# Reading the interface of a minibinder for diamine N-acetyltransferase

The starting design is a 94-residue minibinder that lays its β-strands against a largely helical face of diamine N-acetyltransferase.

Target: MTQDTKLSLREVTASTVRTICRLEVMEHQKRFVAPNSVSIAQAYFCEEAWFRAIYHEDTPVGFLMLHEELEKGQYFLWRFMIDKEHQGKGYGKEALQLLVDRIKGMPNATGLTLSCVPSADGPEDFYKKLDFSFTGEIDVGEKVYRLDF

Starting binder: MIKKVFIFIFEDFAFVPIKVENGDKVLKFKVDWEKEDGEWKIVDVWVLDDAVDIDDEELEEILEEIAEYLKFTPEEIEVIRRKLRRYRRRRRRR

The two are predicted to dock like this:
Amino acid sequence: MTQDTKLSLREVTASTVRTICRLEVMEHQKRFVAPNSVSIAQAYFCEEAWFRAIYHEDTPVGFLMLHEELEKGQYFLWRFMIDKEHQGKGYGKEALQLLVDRIKGMPNATGLTLSCVPSADGPEDFYKKLDFSFTGEIDVGEKVYRLDF
Amino acid sequence: MIKKVFIFIFEDFAFVPIKVENGDKVLKFKVDWEKEDGEWKIVDVWVLDDAVDIDDEELEEILEEIAEYLKFTPEEIEVIRRKLRRYRRRRRRR
């Protein structure tokens, strides 16, 4: 087996931003992630924000955003979504692997942190399968998970 | 006072991130617009802050500044007022 994925992380541009903002998760997942337009608006007011569209070949399939504290080598997965029409194809796993590979190339990077709501229909099991471990910290009702490099 | 207001406009959809400072309080929100048949209409407002406690007097001061500075019509301001009054606490941003 080799999943030969053609995923890439691309900048959101004037010509693509509308399409990226139209991507949406399943209805029951919307309580776990903000619409992409909200994420982009938050990034506008936050210099530490770094975001990309996730593409399979030339088709946008998702969006992700980091909070980067470069001098401290700290990276937090702020937003992560795969469009409902493209879920179940392994794109989430592949995209996160691309992201982790990028972060490993950054100075002082030691890991990637995230938080999520402890809900049976939430993303917790997905992150656990990708080797994220619960840190023991609860932050405003969300469990904090970390992947050490 | 209104700080760093930028407008993103596309062919038939726009959103405008707005940041307003009032004393030691900051309110950040996004106004969404759609254009249909040549007419732009506000279709949504999203609060971008984790938690902001703004009373009715502070809200009206903010709305007056926005109306004057960004030239919103009274009808547009009423839509924004209604949406902001339904503000709910947001998850903490990191």
């Amino acid at each position: 087996m080799t999943q030969d994925t053609k995923l890439s992380l691309r900048e959101v541009t004037a010509s693509t931003v509308r399409t990226i903002c139209r991507l949406e998760v399943m209805e029951h997942q919307k309580r776990f992630v903000a619409p992409n337009s909200v994420s982009i608006a938050q990034a506008y007011f936050c210099e530490e924000a770094w975001f990309r569209a996730i593409y399979h070949e030339d088709t946008p399939v998702g969006f992700l955003m980091l909070h980067e504290e470069l001098e401290k080598g700290q990276y937090f997965l702020w937003r992560f979504m795969i469009d409902k029409e493209h879920q179940g194809k392994g794109y989430g796993k592949e995209a996160l692997q691309l992201l982790v590979d990028r972060i490993k190339g950054m100075p002082n990077a030691t890991g990637l942190t995230l938080s999520c709501v402890p809900s049976a229909d939430g993303p917790e099991d997905f992150y656990k399968k990708l080797d994220f471990s619960f840190t023991g910290e609860i932050d405003v009702g969300e469990k904090v998970y970390r992947l050490d490099f | 006072m209104i700080k760093k207001v930028f407008i993103f406009i596309f062919e038939d959809f726009a959103f405008v991130p707005i940041k307003v400072e009032n004393g030691d309080k900051v309110l950040k929100f996004k106004v969404d617009w759609e254009k249909e048949d040549g007419e732009w209409k506000i279709v949504d407002v999203w609060v971008l802050d984790d938690a902001v406690d703004i009373d009715d007097e502070e809200l009206e001061e903010i709305l007056e500044e926005i109306a004057e500075y960004l030239k919103f019509t009274p009808e547009e301001i009423e839509v924004i007022r209604r949406k902001l009054r339904r503000y709910r606490r947001r998850r903490r941003r990191r």

The binder's F6, P17, K19, K28 and L48 gather around the target's Y44 and F45, while F15, K30 and W46 cover the target's P35, S37 and V38. At the edges, the binder's F10 meets target V17, D12 pairs with target R18, and the tail reaches target F76 and D139.

All structures and binding effects here are computed, and none has been tested experimentally. Each trial mutates the best binder so far, the incumbent, and is compared with it.

## Trial 1

Q: How would you summarise the effect of F to V at position 15, P to Q at 17, K to Q at 30 and L to F at 48?

A: Greatly reduced predicted binding. The original residues cover the target's S37, V38, A41, Q42, Y44 and F45, and the variant finds no reliable pose. Disturbing so much of the interface may be too much, but no single mutation can be blamed.

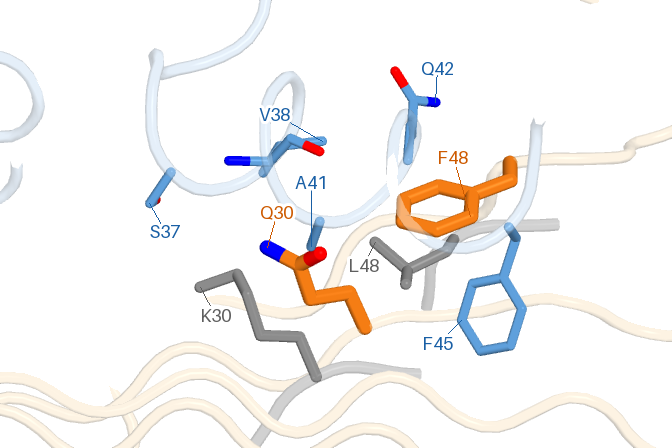
Binder mutations L to F at 48 and K to Q at 30 near target S37, V38, Q42 and F45, with old side chains gray, new ones orange and target residues blue. Dashes in these pictures mark polar contacts in a single prediction; the text counts only contacts that most of the models share.

## Trial 2

Q: Would the binder bind better or worse after F to I at position 6?

A: Neither; predicted binding is similar. Isoleucine rests against the target's Y44 as phenylalanine did, and the binder's K4 joins it. A ring seems unnecessary here. The incumbent stays.

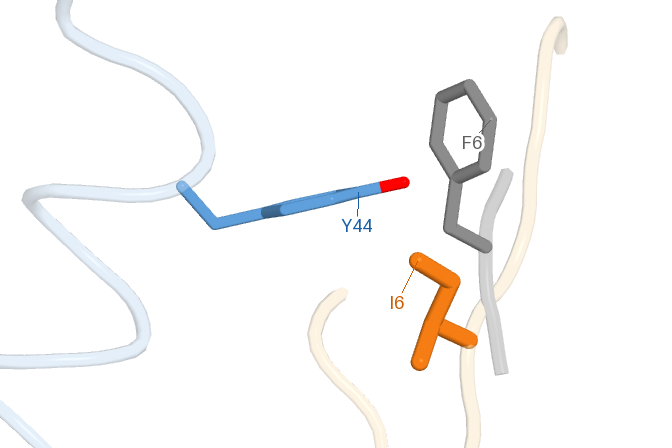
F to I at position 6, beside target Y44.

## Trial 3

Q: Stronger, weaker or unchanged: where do F to T at position 15, K to H at 28 and R to F at 91 fall together?

A: Much weaker, by prediction, with no dependable placement. In the incumbent, F15 contacts target S37, K28 contacts target F45, and R91 only grazes target V140. Both variants with a small, β-branched residue at 15 have fared badly, though neither isolates it.

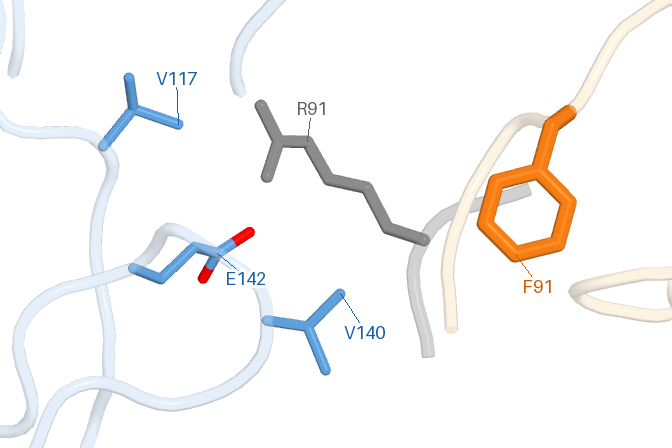
R to F at position 91, overlaid on the earlier pose near target V117, V140 and E142.

## Trial 4

Q: Can you tell me whether binding gets worse or better with D to F at position 12?

A: Far worse, the prediction says. The binder's D12 forms a salt bridge with target R18, which phenylalanine cannot do, and no convincing complex emerges. Since this mutation stands alone, the charge pair probably helps anchor the binder.

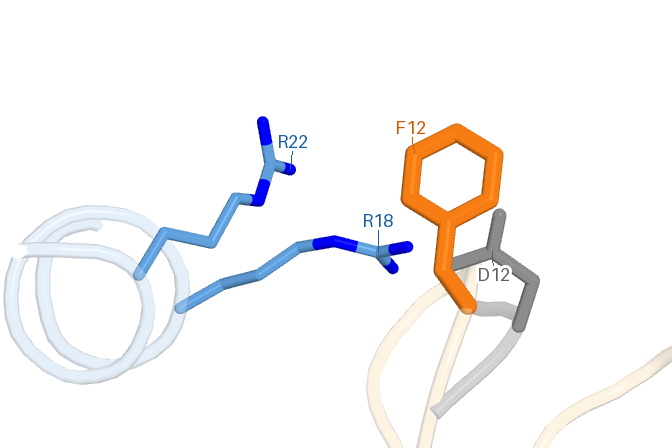
D to F at position 12, overlaid on the earlier pose near target R18 and R22.

## Trial 5

Q: Can I order K to L at position 30, R to Q at 86, R to Y at 89 and R to A at 90 without losing binding?

A: Yes, modelled binding improves, making this the incumbent. L30 gives up lysine's hydrogen bond to target S37, keeps contact with S37 and V38, and adds A41. The binder's F13 also settles against target R18 and C21. Leucine plausibly suits the small nonpolar V38 and A41, although the other three mutations, which make no lasting contact, may contribute.

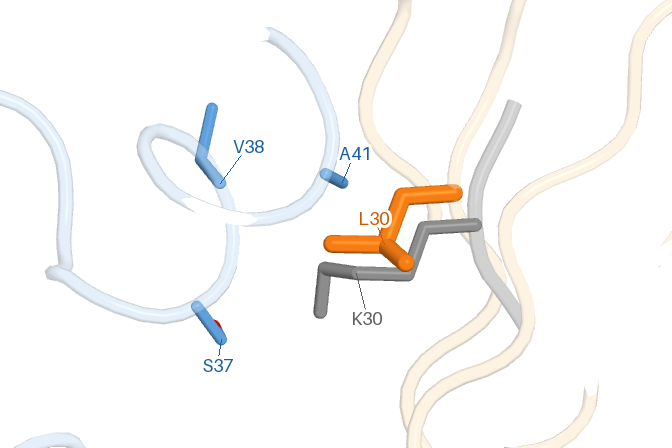
K to L at position 30, beside target S37, V38 and A41.

## Trial 6

Q: Is the effect of F to I at position 6 with W to I at 46 positive, negative or null?

A: Strongly negative for predicted affinity, and the pose becomes uncertain. Isoleucine at 6 was tolerated earlier against target Y44, so suspicion falls on position 46. Tryptophan's broad ring spans the target's P35 and V38, which isoleucine may be too small to do.

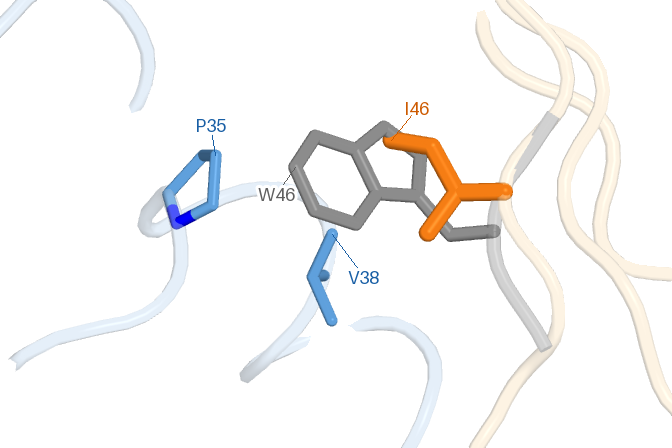
W to I at position 46, beside target P35 and V38.

## Trial 7

Q: What is the binding consequence of K to Y at position 19, R to K at 91 and R to E at 94?

A: Sharply reduced binding is predicted, without a trustworthy pose. K19 had lain against target F45, whereas R91 had no stable contact and R94 only brushed target W78 and R79. Either a bulky ring at 19 or the tail's reversed charge could be responsible.

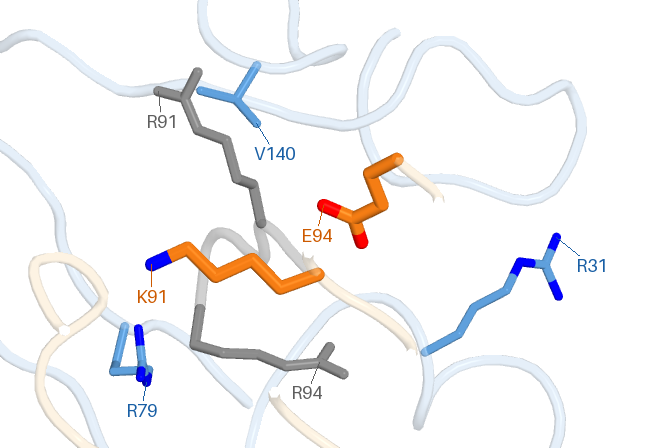
R to E at 94 and R to K at 91, overlaid on the earlier pose near target R31, R79 and V140.

## Trial 8

Q: Does the binder do better or worse after F to E at position 6 and D to E at 32?

A: Better, as computed, and both are carried forward. E6 still lies against target Y44, now joined by the binder's K4 and F8, while L48 gains target V38. D32 scarcely reached target S37, but E32 hydrogen-bonds to it, probably thanks to its extra methylene. How the credit divides is unknown.

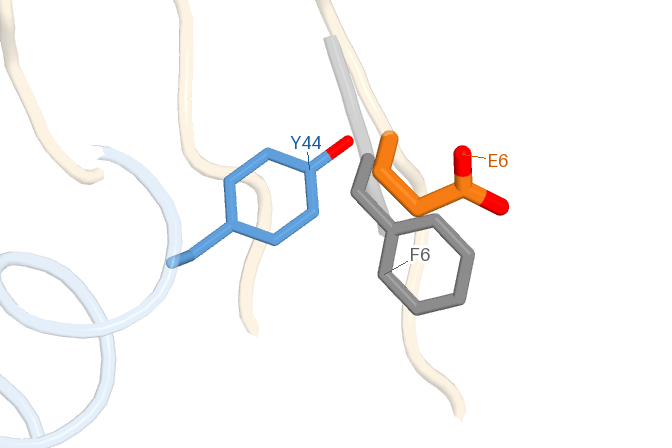
F to E at position 6, beside target Y44.

## Trial 9

Q: Stronger, weaker or unchanged: how would you sort K to E at position 4, E to R at 11, W to M at 46 and R to K at 93?

A: Predicted to be much weaker, with no settled pose. K4 had contacted target Y44 and F45, W46 covered target P35 and V38, and R93 only skimmed target R79. E11 had a salt bridge with target R18, which arginine would presumably repel. Several causes are plausible.

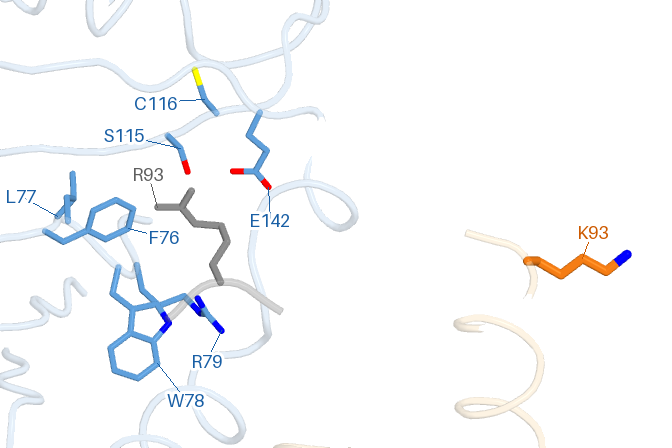
R to K at position 93, overlaid on the earlier pose near target F76, W78, R79 and E142.

## Trial 10

Q: Does binding get worse or better with K to F at position 4, R to T at 93 and R to Q at 94?

A: Far worse, according to the model. Lysine lay along the target's Y44 and F45, but F4 hardly reaches F45, and the tail loses its faint contacts around target R79. A flexible chain may fit these rings better than another ring, though the tail mutations cloud that reading.

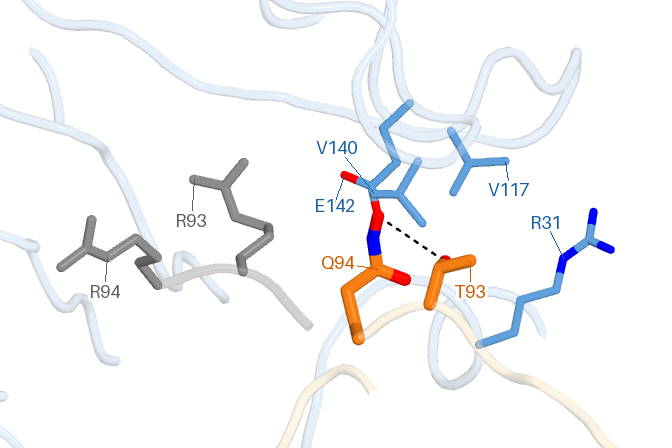
R to Q at 94 and R to T at 93, with the old binder overlaid on the new pose near target R31, V117, V140 and E142.

## Trial 11

Q: Can I order K to H at position 28 without worrying about binding?

A: Yes, binding is expected to improve, and this becomes the incumbent. Histidine keeps lysine's contact with target F45, while the binder's F13 loses target C21. The contacts alone do not explain the gain, though ring-against-ring packing might. This mutation was probably not the problem in trial 3.

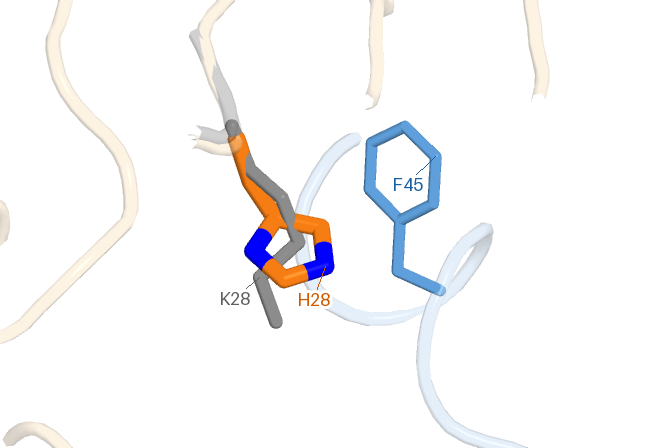
K to H at position 28, beside target F45.

## Trial 12

Q: Is the effect of F to D at position 13 positive, negative or null?

A: Strongly negative for computed affinity. D13 trades packing against target R18 for a salt bridge with target R22. Elsewhere, the binder's E6 hydrogen-bonds to target Y44 and F10 gains target R18, but F8, F10 and L30 lose target Y44, A14 and S37 respectively. The new interactions apparently cannot repay the lost packing.

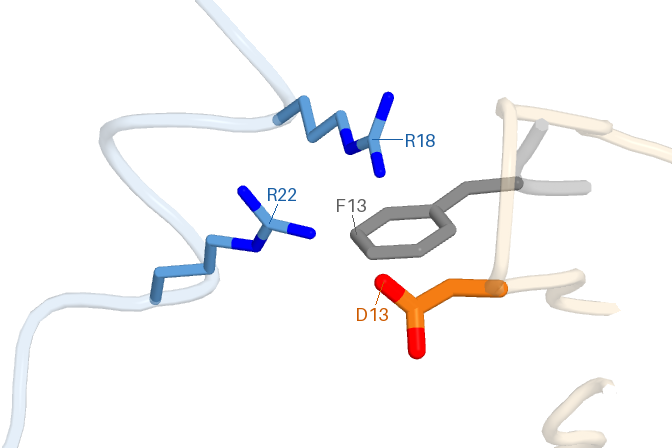
F to D at position 13, beside target R18 and R22.

## Trial 13

Q: How would you summarise F to Y at position 8, F to I at 10 and E to P at 11?

A: Greatly reduced binding in the model. Y8 loses target Y44, I10 leaves target A14 and V17 for R18, and the binder's F15 shifts from target S37 to V17. Position 11 has no firm contact either way, but proline could reshape its loop. The sheet seems to slip, with no cause isolated.

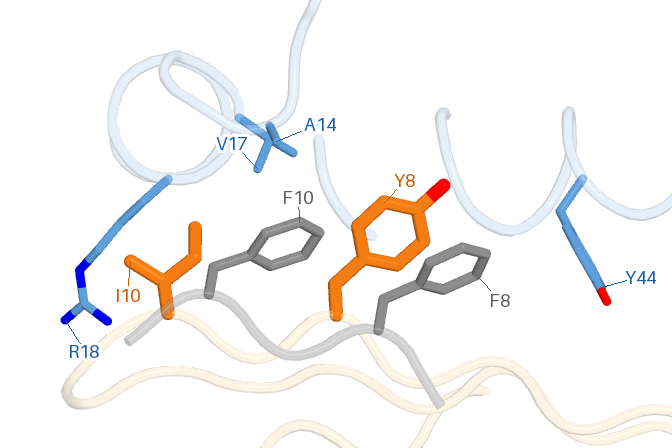
F to I at 10 and F to Y at 8, near target A14, V17, R18 and Y44.

## Trial 14

Q: Would binding be better or worse after F to L at position 13, F to L at 15 and V to D at 43?

A: Better, by prediction, giving a new incumbent. L13 keeps target R18 and adds C21, L15 only lightly touches target C21 and S37, and position 43 remains out of steady contact. The binder's E34 gains a salt bridge with target R22. Smaller nonpolar side chains may let this edge seat better, but the mutations are not separated.

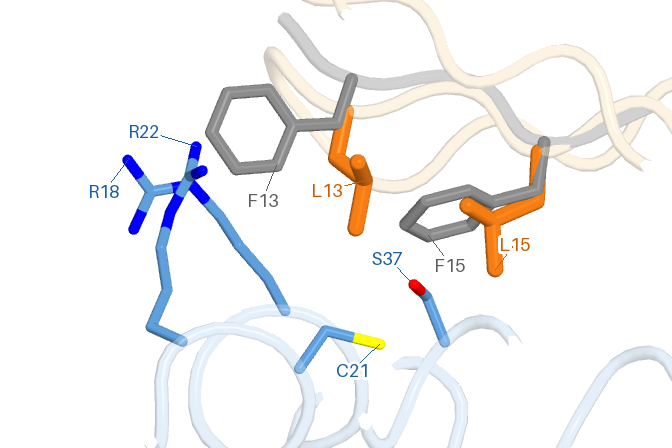
F to L at positions 15 and 13, near target R18, C21, R22 and S37.

## Trial 15

Q: Stronger, weaker or unchanged: where do V to L at position 5, F to Y at 10, K to L at 19 and R to L at 93 belong?

A: Much weaker in the prediction, and no credible pose appears. V5 had grazed target Y44, F10 contacted target A14 and V17, and K19 contacted target F45. Leucine cannot keep R93's salt bridge with target D139, and a hydroxyl at 10 may suit its nonpolar patch poorly. Either could matter.

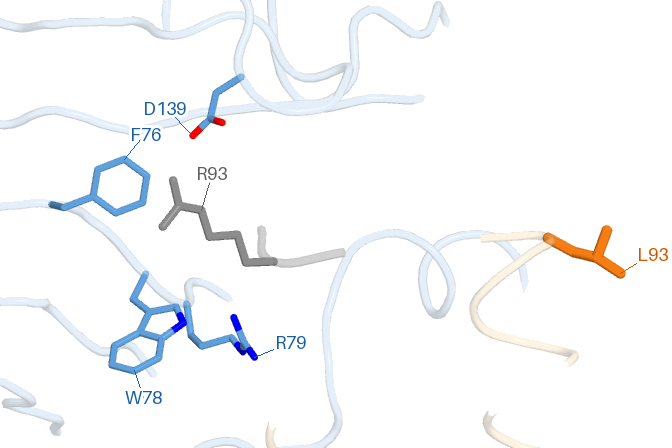
R to L at position 93, overlaid on the earlier pose near target F76, W78, R79 and D139.

## What this target wants

The best design comes from trial 14 and also carries the mutations of trials 5, 8 and 11. It is predicted to bind far better than the start, with a confidently modelled interface.

Final binder: MIKKVEIFIFEDLALVPIKVENGDKVLHFLVEWEKEDGEWKIDDVWVLDDAVDIDDEELEEILEEIAEYLKFTPEEIEVIRRKLRQYRYARRRR

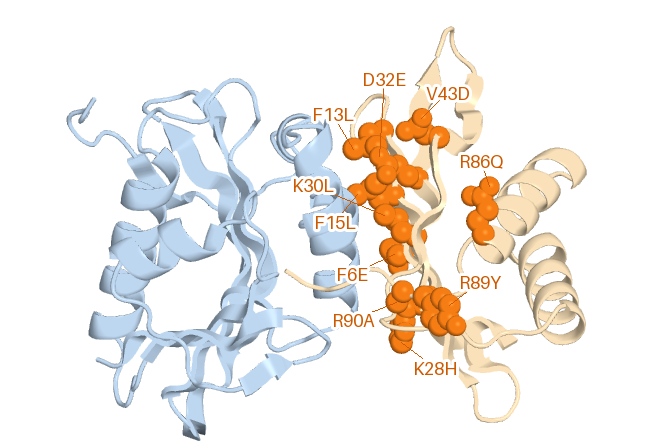
The final complex, with the target pale blue, the binder pale orange and side chains that differ from the start as orange spheres.

The predictions favor surrounding the target's Y44 and F45 with the binder's K4, F8, P17, K19, H28 and L48, a mix of rings and aliphatic chains. They also favor nonpolar cover from the binder's W46, L30 and L48 over target P35, V38 and A41, and from F10 over target A14 and V17. At the rim, they favor polar partners: binder D12 for target R18 and R22, E34 for R22, E32 for S37, and R93 for D139.

Binder position 6 is permissive, while position 13 seems to need a nonpolar side chain. The clearest things to avoid are phenylalanine in place of D12 and aspartate at 13. Shrinking W46, replacing K4, F10 or K19, and putting valine or threonine at 15 also look unfavorable, though each was tried only alongside other mutations.